# Refining a nanobody against a putative Corynebacterium isochorismatase

The starting design was a nanobody set against a patch of helices and loops on its target, a putative isochorismatase from Corynebacterium. All structures and binding outcomes here were computed, and none was measured experimentally.

Target sequence: MEPITEDQLRGCVAETMKMEPAEIEVSEELYDQGMNSLQLVTVLTWLQEKGYDVSFADLAEDTRLTAWIELLDI

Starting nanobody: QVQLVESGGGLVQPGGRLRLSCAASGFTSPIDPVQWYRQSPGTERELVAAILLRGDSADYGDSVKGRFTISRDNAKTTVYLEMNSLKPEDTATYYCSAHTGSTEYWGRGTQVTVSS

The predicted pose of the binder on its target:
């Protein structure tokens, strides 16, 4: 397994939400920034393809990038 | 044995409609979310719709928004994709996918062909 970086995660989220990476507030819930369930599934699928053992519920419990960075240990 | 089985695909004329079903069986833990993907030969798989069974909320890809509706039965063992105003570009194999825990399960797919 090759670990992802914070920049790669931020880039994936930005591309998925059709935002610039700099527009993302890392300490605010992505749900409050307009993420929907289809977009969350897209990011989840990407993470699982990278080898991360995470569930939809894990990501949905706290949708802040800072929380995901901690969850993924990156 | 865990199983997702898609049905309802077929040949339909442009402007037509189809209703796809995804029947889930053998799951010992609740599934959530459930989604539909489609793929044509030589293209990347496209996520077209997702439903959160717990909250009963649904979201759609831009290419199908307003034409497709994802729904489920009361027992939450069957998820549907109602496809209206079908176009030739909707031609694809449609796959159902469901999550339980950190595992994603896939059906074998059902073919939808939109042609005159």
């Amino acid at each position: 397994m090759e670990p992802i970086t914070e920049d790669q995660l931020r880039g994936c989220v930005a591309e998925t939400m059709k935002m610039e990476p700099a527009e993302i507030e890392v300490s605010e819930e992505l749900y409050d920034q307009g993420m929907n369930s289809l977009q969350l599934v897209t990011v989840l699928t990407w993470l699982q393809e990278k080898g991360y053992d995470v569930s939809f519920a894990d990501l949905a419990e706290d949708t802040r990038l800072t929380a995901w960075i901690e969850l993924l240990d990156i | 044995q865990v199983q997702l089985v898609e049905s309802g695909g077929g040949l339909v004329q442009p402007g037509g409609r189809l209703r796809l079903s995804c029947a889930a069986s053998g799951f010992t833990s609740p599934i959530d979310p459930v989604q539909w993907y489609r793929q044509s030969p030589g293209t990347e798989r496209e996520l077209v719709a997702a439903i959160l069974l717990r909250g009963d909320s649904a979201d759609y890809g831009d290419s199908v928004k307003g034409r497709f509706t994802i729904s489920r039965d009361n027992a939450k063992t069957t998820v549907y994709l109602e496809m209206n105003s079908l176009k030739p570009e909707d031609t694809a194999t449609y796959y159902c996918s469901a999550h339980t825990g950190s595992t994603e399960y896939w059906g074998r797919g059902t073919q939808v062909t939109v042609s005159s």

Residues are numbered sequentially along each chain, not by an antibody scheme. The nanobody's Pro33 (CDR1) and Leu52 (CDR2) rested against target Phe56, its framework Leu47 covered target Leu38 and Val41, and its His99 (CDR3) met target Leu44. Polar contacts accompanied this hydrophobic packing: the nanobody's Asp59 hydrogen-bonded to target Ser37 and its Ser102 to target Gln48 and Asp53, while its Asp62 formed a salt bridge with target Lys18. Each step modified the best design so far.

## Step 1: H99L and S102F

With H99L and S102F in CDR3, the design ranked far lower. No reliable pose remained to show the new contacts. Phenylalanine may have been too bulky and nonpolar where serine had bonded to target Asp53, but the leucine facing target Leu44 could also have been responsible.

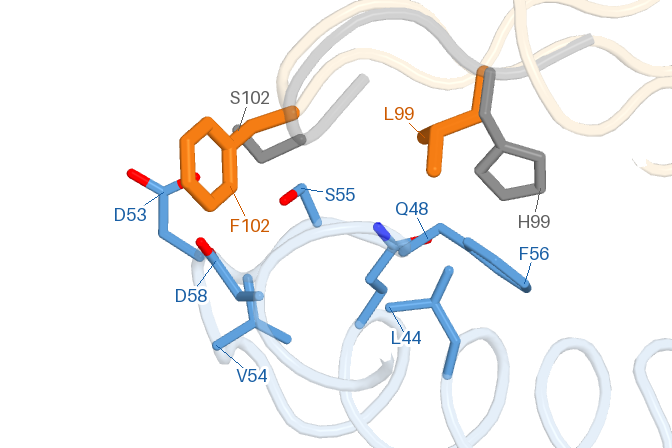
H99L and S102F overlaid on the earlier pose near target Leu44, Gln48 and Asp53, with old side chains gray, new ones orange and target residues blue. These views use one predicted model apiece and draw its polar contacts as dashes; the description keeps to bonds found in a majority of the models.

## Step 2: A50S and L52P

The CDR2 replacements A50S and L52P were predicted to diminish binding greatly. Ala50 had grazed target Ser37 and Leu38, and Leu52 had lain against target Ser37 and Phe56; now the placement was uncertain. Proline may have distorted the backbone, or serine's hydroxyl may have suited its surroundings poorly.

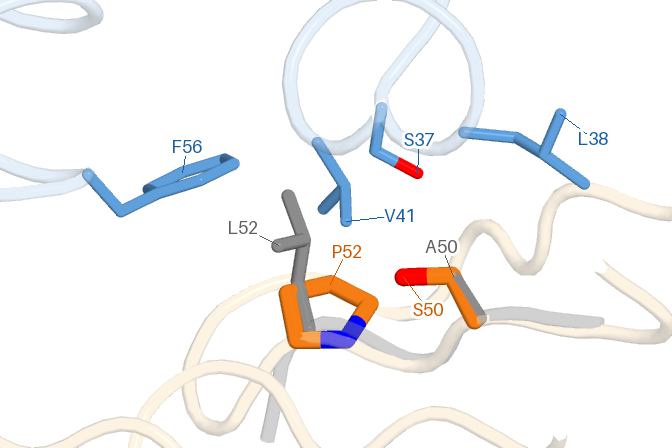
A50S and L52P overlaid on the earlier pose, beside target Ser37, Leu38 and Phe56.

## Step 3: L52V and H99L

Combining L52V with H99L also ranked far lower. The original side chains had touched target Phe56 and Leu44, respectively, whereas the variant could not be placed reliably. H99L had now featured in two setbacks, though never alone.

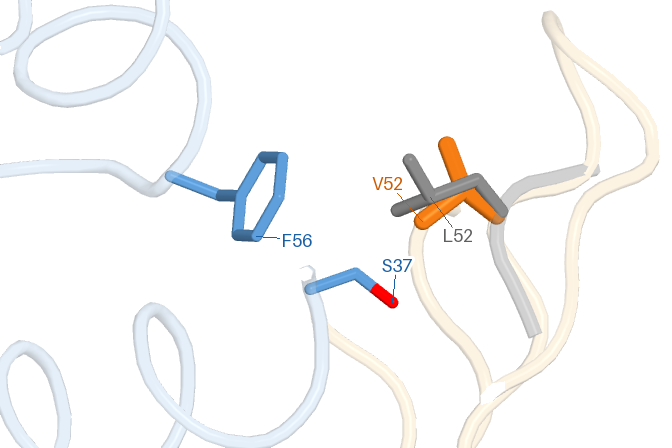
L52V overlaid on the earlier pose, beside target Ser37 and Phe56.

## Step 4: P33V and S102T

With P33V and S102T, the modelled interface improved, and this became the best design so far. Val33 kept the contact with target Phe56 and also reached target Val41, while the nanobody's Asp32 settled against Phe56. Thr102 preserved serine's backbone hydrogen bond to target Gln48, its bond to target Asp53 and its packing along target Asp53, Val54 and Ser55. The added CDR1 packing offered a plausible explanation, although neither replacement was tested separately.

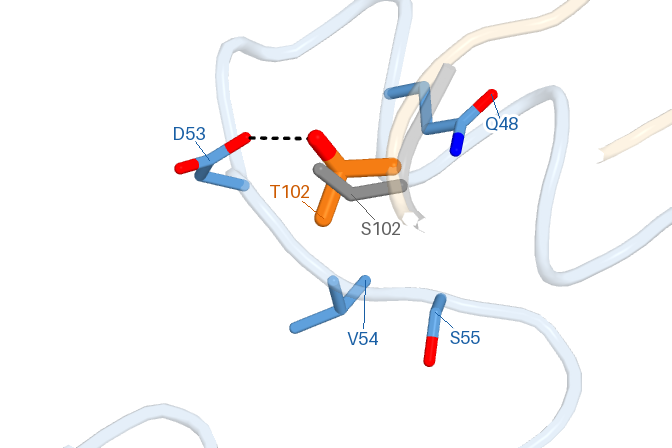
S102T among target Gln48, Asp53, Val54 and Ser55.

## Step 5: D59S

The D59S variant was predicted to bind much more weakly. Asp59 had nestled against target Asn36 and hydrogen-bonded to the backbone of target Ser37. Serine gave no dependable pose, perhaps because it was too short to make that bond.

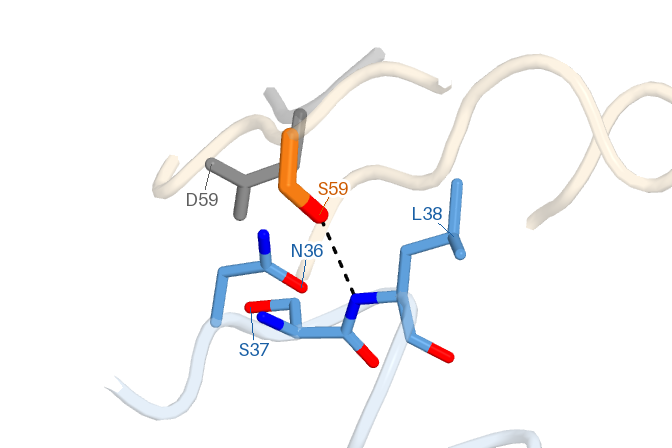
D59S beside target Asn36, Ser37 and Leu38.

## Step 6: G101L

G101L sent the design far down the ranking. Gly101 had only skimmed target Val54, Ser55 and Phe56, yet leucine left the complex poorly defined. CDR3 may have needed glycine's backbone freedom or lacked room for a large side chain.

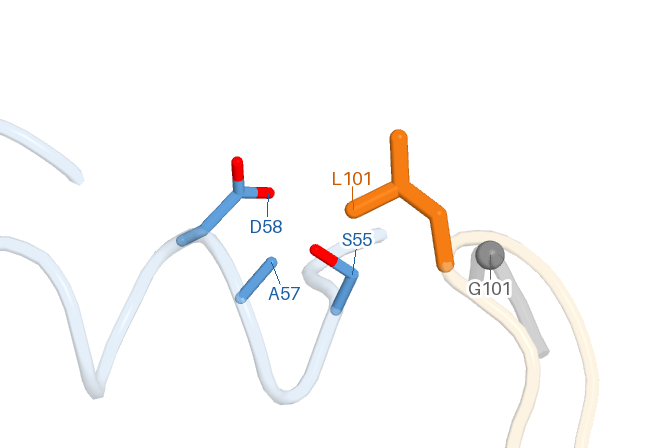
G101L overlaid on the earlier pose, near target Ser55, Ala57 and Asp58.

## Step 7: T102R

The modelled interface deteriorated sharply with T102R. Arginine could in principle have paired with target Asp53, but no credible arrangement emerged. Its long side chain probably could not reproduce threonine's close fit along that target loop.

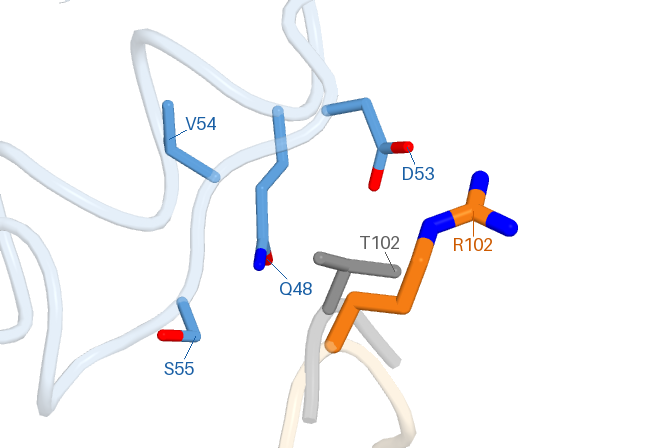
T102R with target Gln48, Asp53, Val54 and Ser55.

## Step 8: L52M and D59E

Together, L52M and D59E ranked far lower. Both original residues had contacted target Ser37, and although the replacements preserved hydrophobicity and charge, respectively, the pose became unreliable. Extra length at either position may have spoiled the fit.

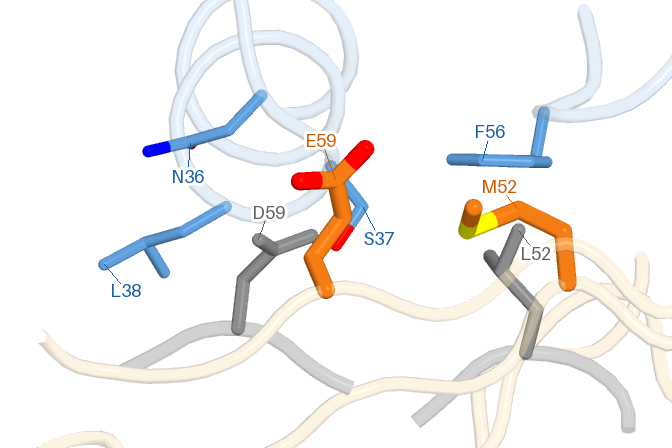
L52M and D59E near target Asn36, Ser37 and Phe56.

## Step 9: L52Y and D59G

Predicted binding fell steeply with L52Y and D59G. Tyrosine added bulk where leucine had met target Phe56, and glycine removed the side chain that had bonded to target Ser37. Either could have explained why the variant had no trustworthy placement.

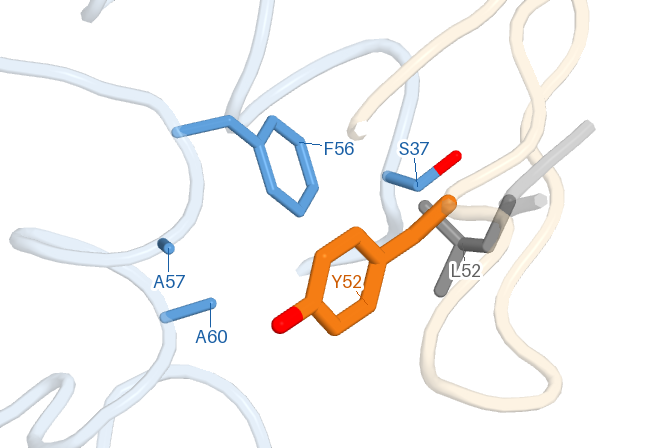
L52Y near target Ser37, Phe56 and Ala57.

## Step 10: T103G

The T103G variant ranked far lower. Thr103 had merely brushed target Gln48, so its contacts did not explain why the pose became uncertain. Glycine may have made CDR3 too flexible.

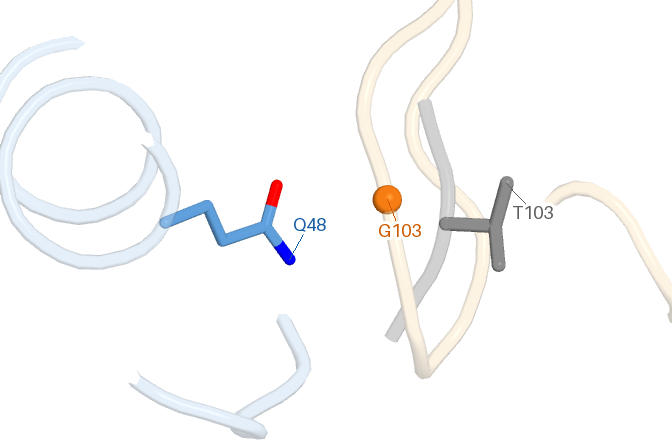
T103G beside target Gln48.

## Step 11: E104Q

E104Q left the ranking essentially unchanged and was not kept. Glutamate and glutamine both made only glancing contact with target Thr45 and Gln48, suggesting that the charge mattered little here.

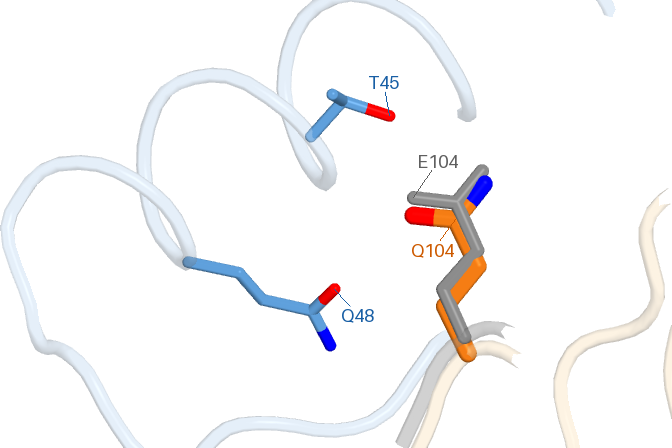
E104Q near target Thr45 and Gln48.

## Step 12: H99F

H99F was predicted to boost binding and was carried forward. Like histidine, phenylalanine leaned on target Leu44. With the partner unchanged, the gain probably came from a larger, nonpolar ring making a better match for that aliphatic side chain.

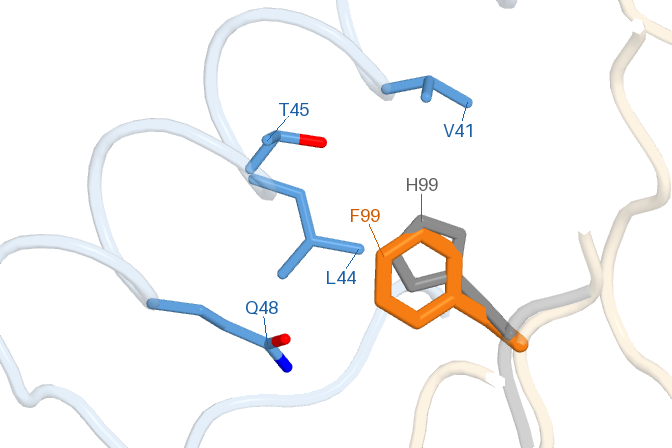
H99F facing target Val41, Leu44, Thr45 and Gln48.

## Step 13: Q35F and L52T

With Q35F and L52T, the modelled interface deteriorated greatly. Phe35 retained glutamine's contact with target Val41, Thr52 kept target Phe56 but lost target Ser37, and the nanobody's Phe99 gained contact with target Gln48. These modest shifts did not explain so large a drop; crowding by the new ring or a hydroxyl beside Phe56 may have contributed.

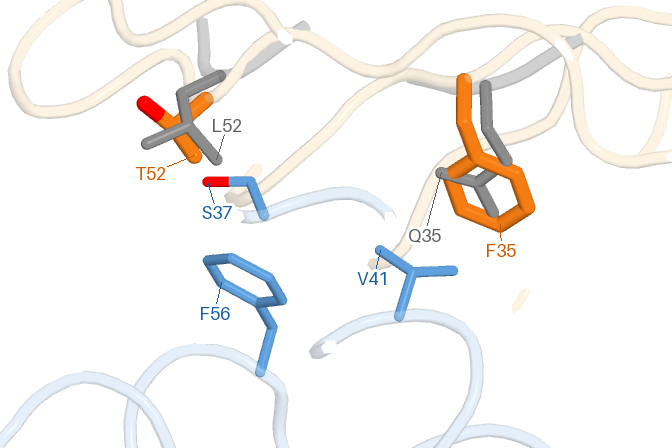
Q35F and L52T with target Ser37, Val41 and Phe56.

## Step 14: L52V and T100A

The pair L52V and T100A ranked higher, giving a new best design so far. Val52 held target Phe56 while giving up target Ser37, and the nanobody's Phe99 added packing against target Gln48. Neither threonine nor alanine at position 100 touched the target steadily, so any contribution there was probably indirect.

Valine resembles the threonine of step 13 in shape but is wholly nonpolar, which may have suited Phe56 better. Its acceptance also cast suspicion on H99L in step 3, although other differences clouded both comparisons.

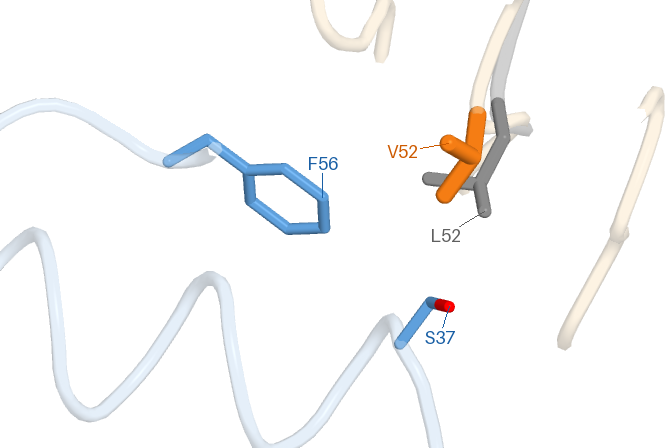
L52V beside target Ser37 and Phe56.

## Step 15: D59A

D59A was predicted to weaken binding severely. Alanine's methyl group could not accept aspartate's hydrogen bond from the backbone of target Ser37, a likely reason why no convincing pose remained.

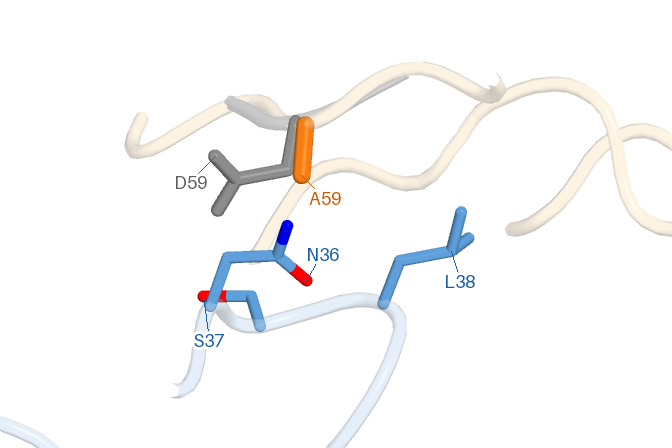
D59A near target Asn36, Ser37 and Leu38.

## Step 16: Q35E and S57N

The design carrying Q35E and S57N ranked lower. Asn57 turned a faint contact with target Ser37 into a hydrogen bond, and Glu35 stayed against target Val41, but the nanobody's Ala50 lost the packing it had by then acquired against target Leu38. That loss, or a charge beside hydrophobic Val41, may have outweighed the new bond.

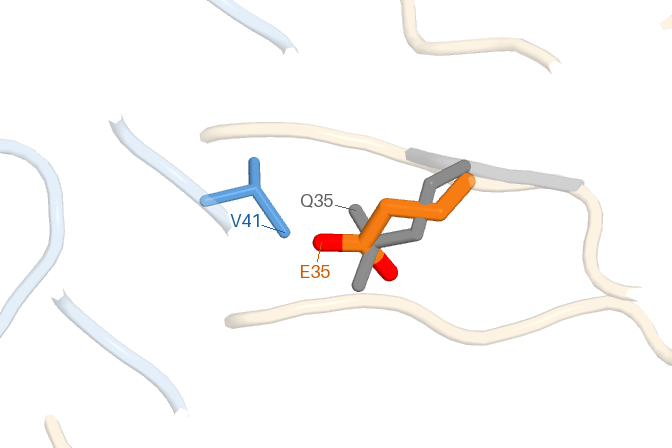
Q35E beside target Val41.

## Step 17: D59L

D59L ranked far below the best design so far. Leucine is branched like aspartate but cannot hydrogen-bond through its side chain, and the placement again became doubtful. Filling the space by target Asn36 and Ser37 was apparently not enough.

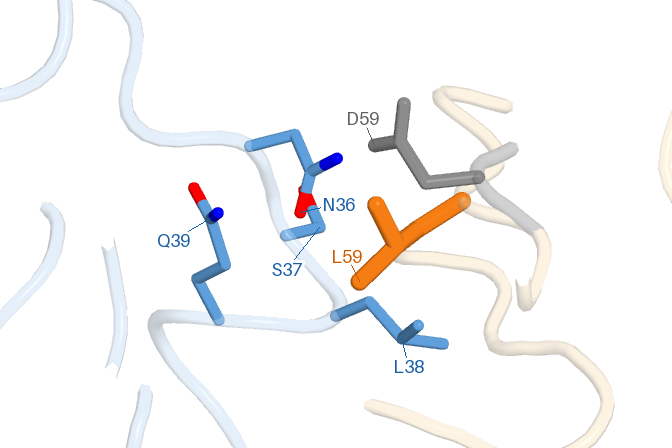
D59L overlaid on the earlier pose, near target Asn36, Ser37 and Leu38.

## Step 18: G55S and S57R

Predicted binding stayed about level with G55S and S57R, and neither was retained. Nanobody position 55 still had no stable contact. Arg57 hydrogen-bonded to the backbone of target Met35, and Asp59 gained packing against target Ser37. However, Ala50 lost its packing against target Leu38 and Asp62 its salt bridge to target Lys18, so gains and losses may have cancelled.

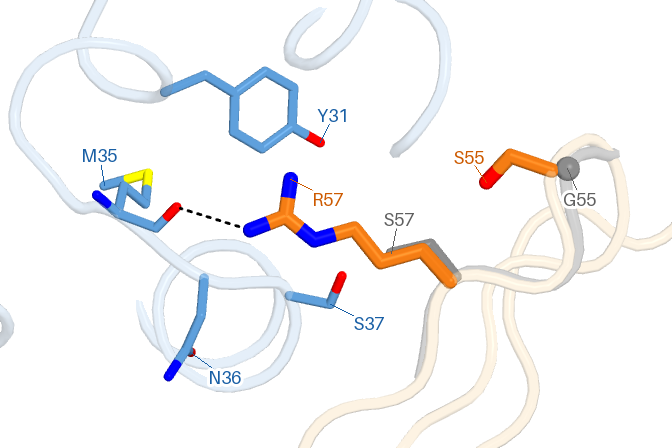
G55S and S57R near target Tyr31, Met35 and Ser37.

## Step 19: V33A and F99S

V33A with F99S was predicted to bind far more weakly. Ala33 still met target Phe56 but no longer reached target Val41. Ser99 lost the ring's contacts with target Leu44 and Gln48 and only grazed Phe56. The smaller side chains probably left the hydrophobic patch poorly covered.

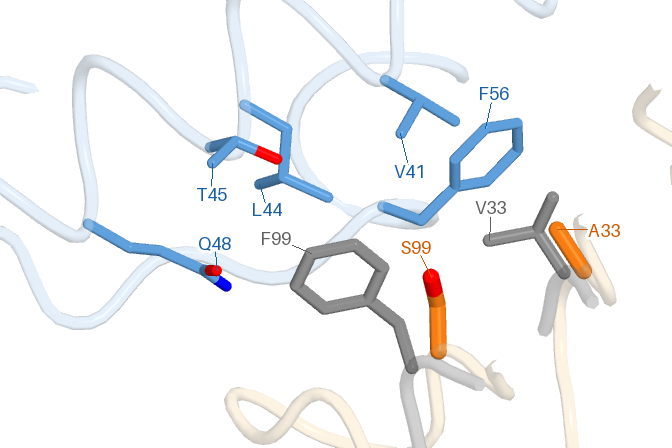
V33A and F99S with target Val41, Leu44, Gln48 and Phe56.

## The final design and what the target wants

The best design overall came from step 14. It carried P33V, L52V, H99F, T100A and S102T, ranked far higher than the start and had a confidently predicted interface.

Final nanobody: QVQLVESGGGLVQPGGRLRLSCAASGFTSPIDVVQWYRQSPGTERELVAAIVLRGDSADYGDSVKGRFTISRDNAKTTVYLEMNSLKPEDTATYYCSAFAGTTEYWGRGTQVTVSS

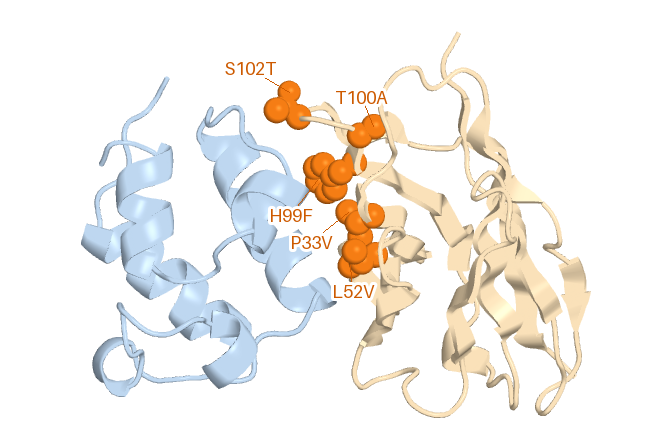
The final complex, with the target pale blue, the nanobody pale orange and side chains that differ from the start as orange spheres.

The predictions favored well-fitted nonpolar cover for target Leu38, Val41, Leu44 and Phe56, supplied by the nanobody's Val33, Leu47, Ala50, Val52 and aromatic Phe99. Of the retained replacements, only H99F was shown to help on its own. Binder Asp32 and Gln35 added packing, and Asp62 paired with target Lys18.

Along the target's loops, the predictions favored compact polar side chains: aspartate at binder position 59 for the backbone of target Ser37, and threonine or serine at 102 beside target Asp53 to Ser55. They argued against replacing Asp59, putting large side chains at binder positions 101 or 102, or introducing glycine at 103. With less certainty, because the replacements came in pairs, they also disfavored shrinking positions 33 and 99 and placing bulk or charge at 35.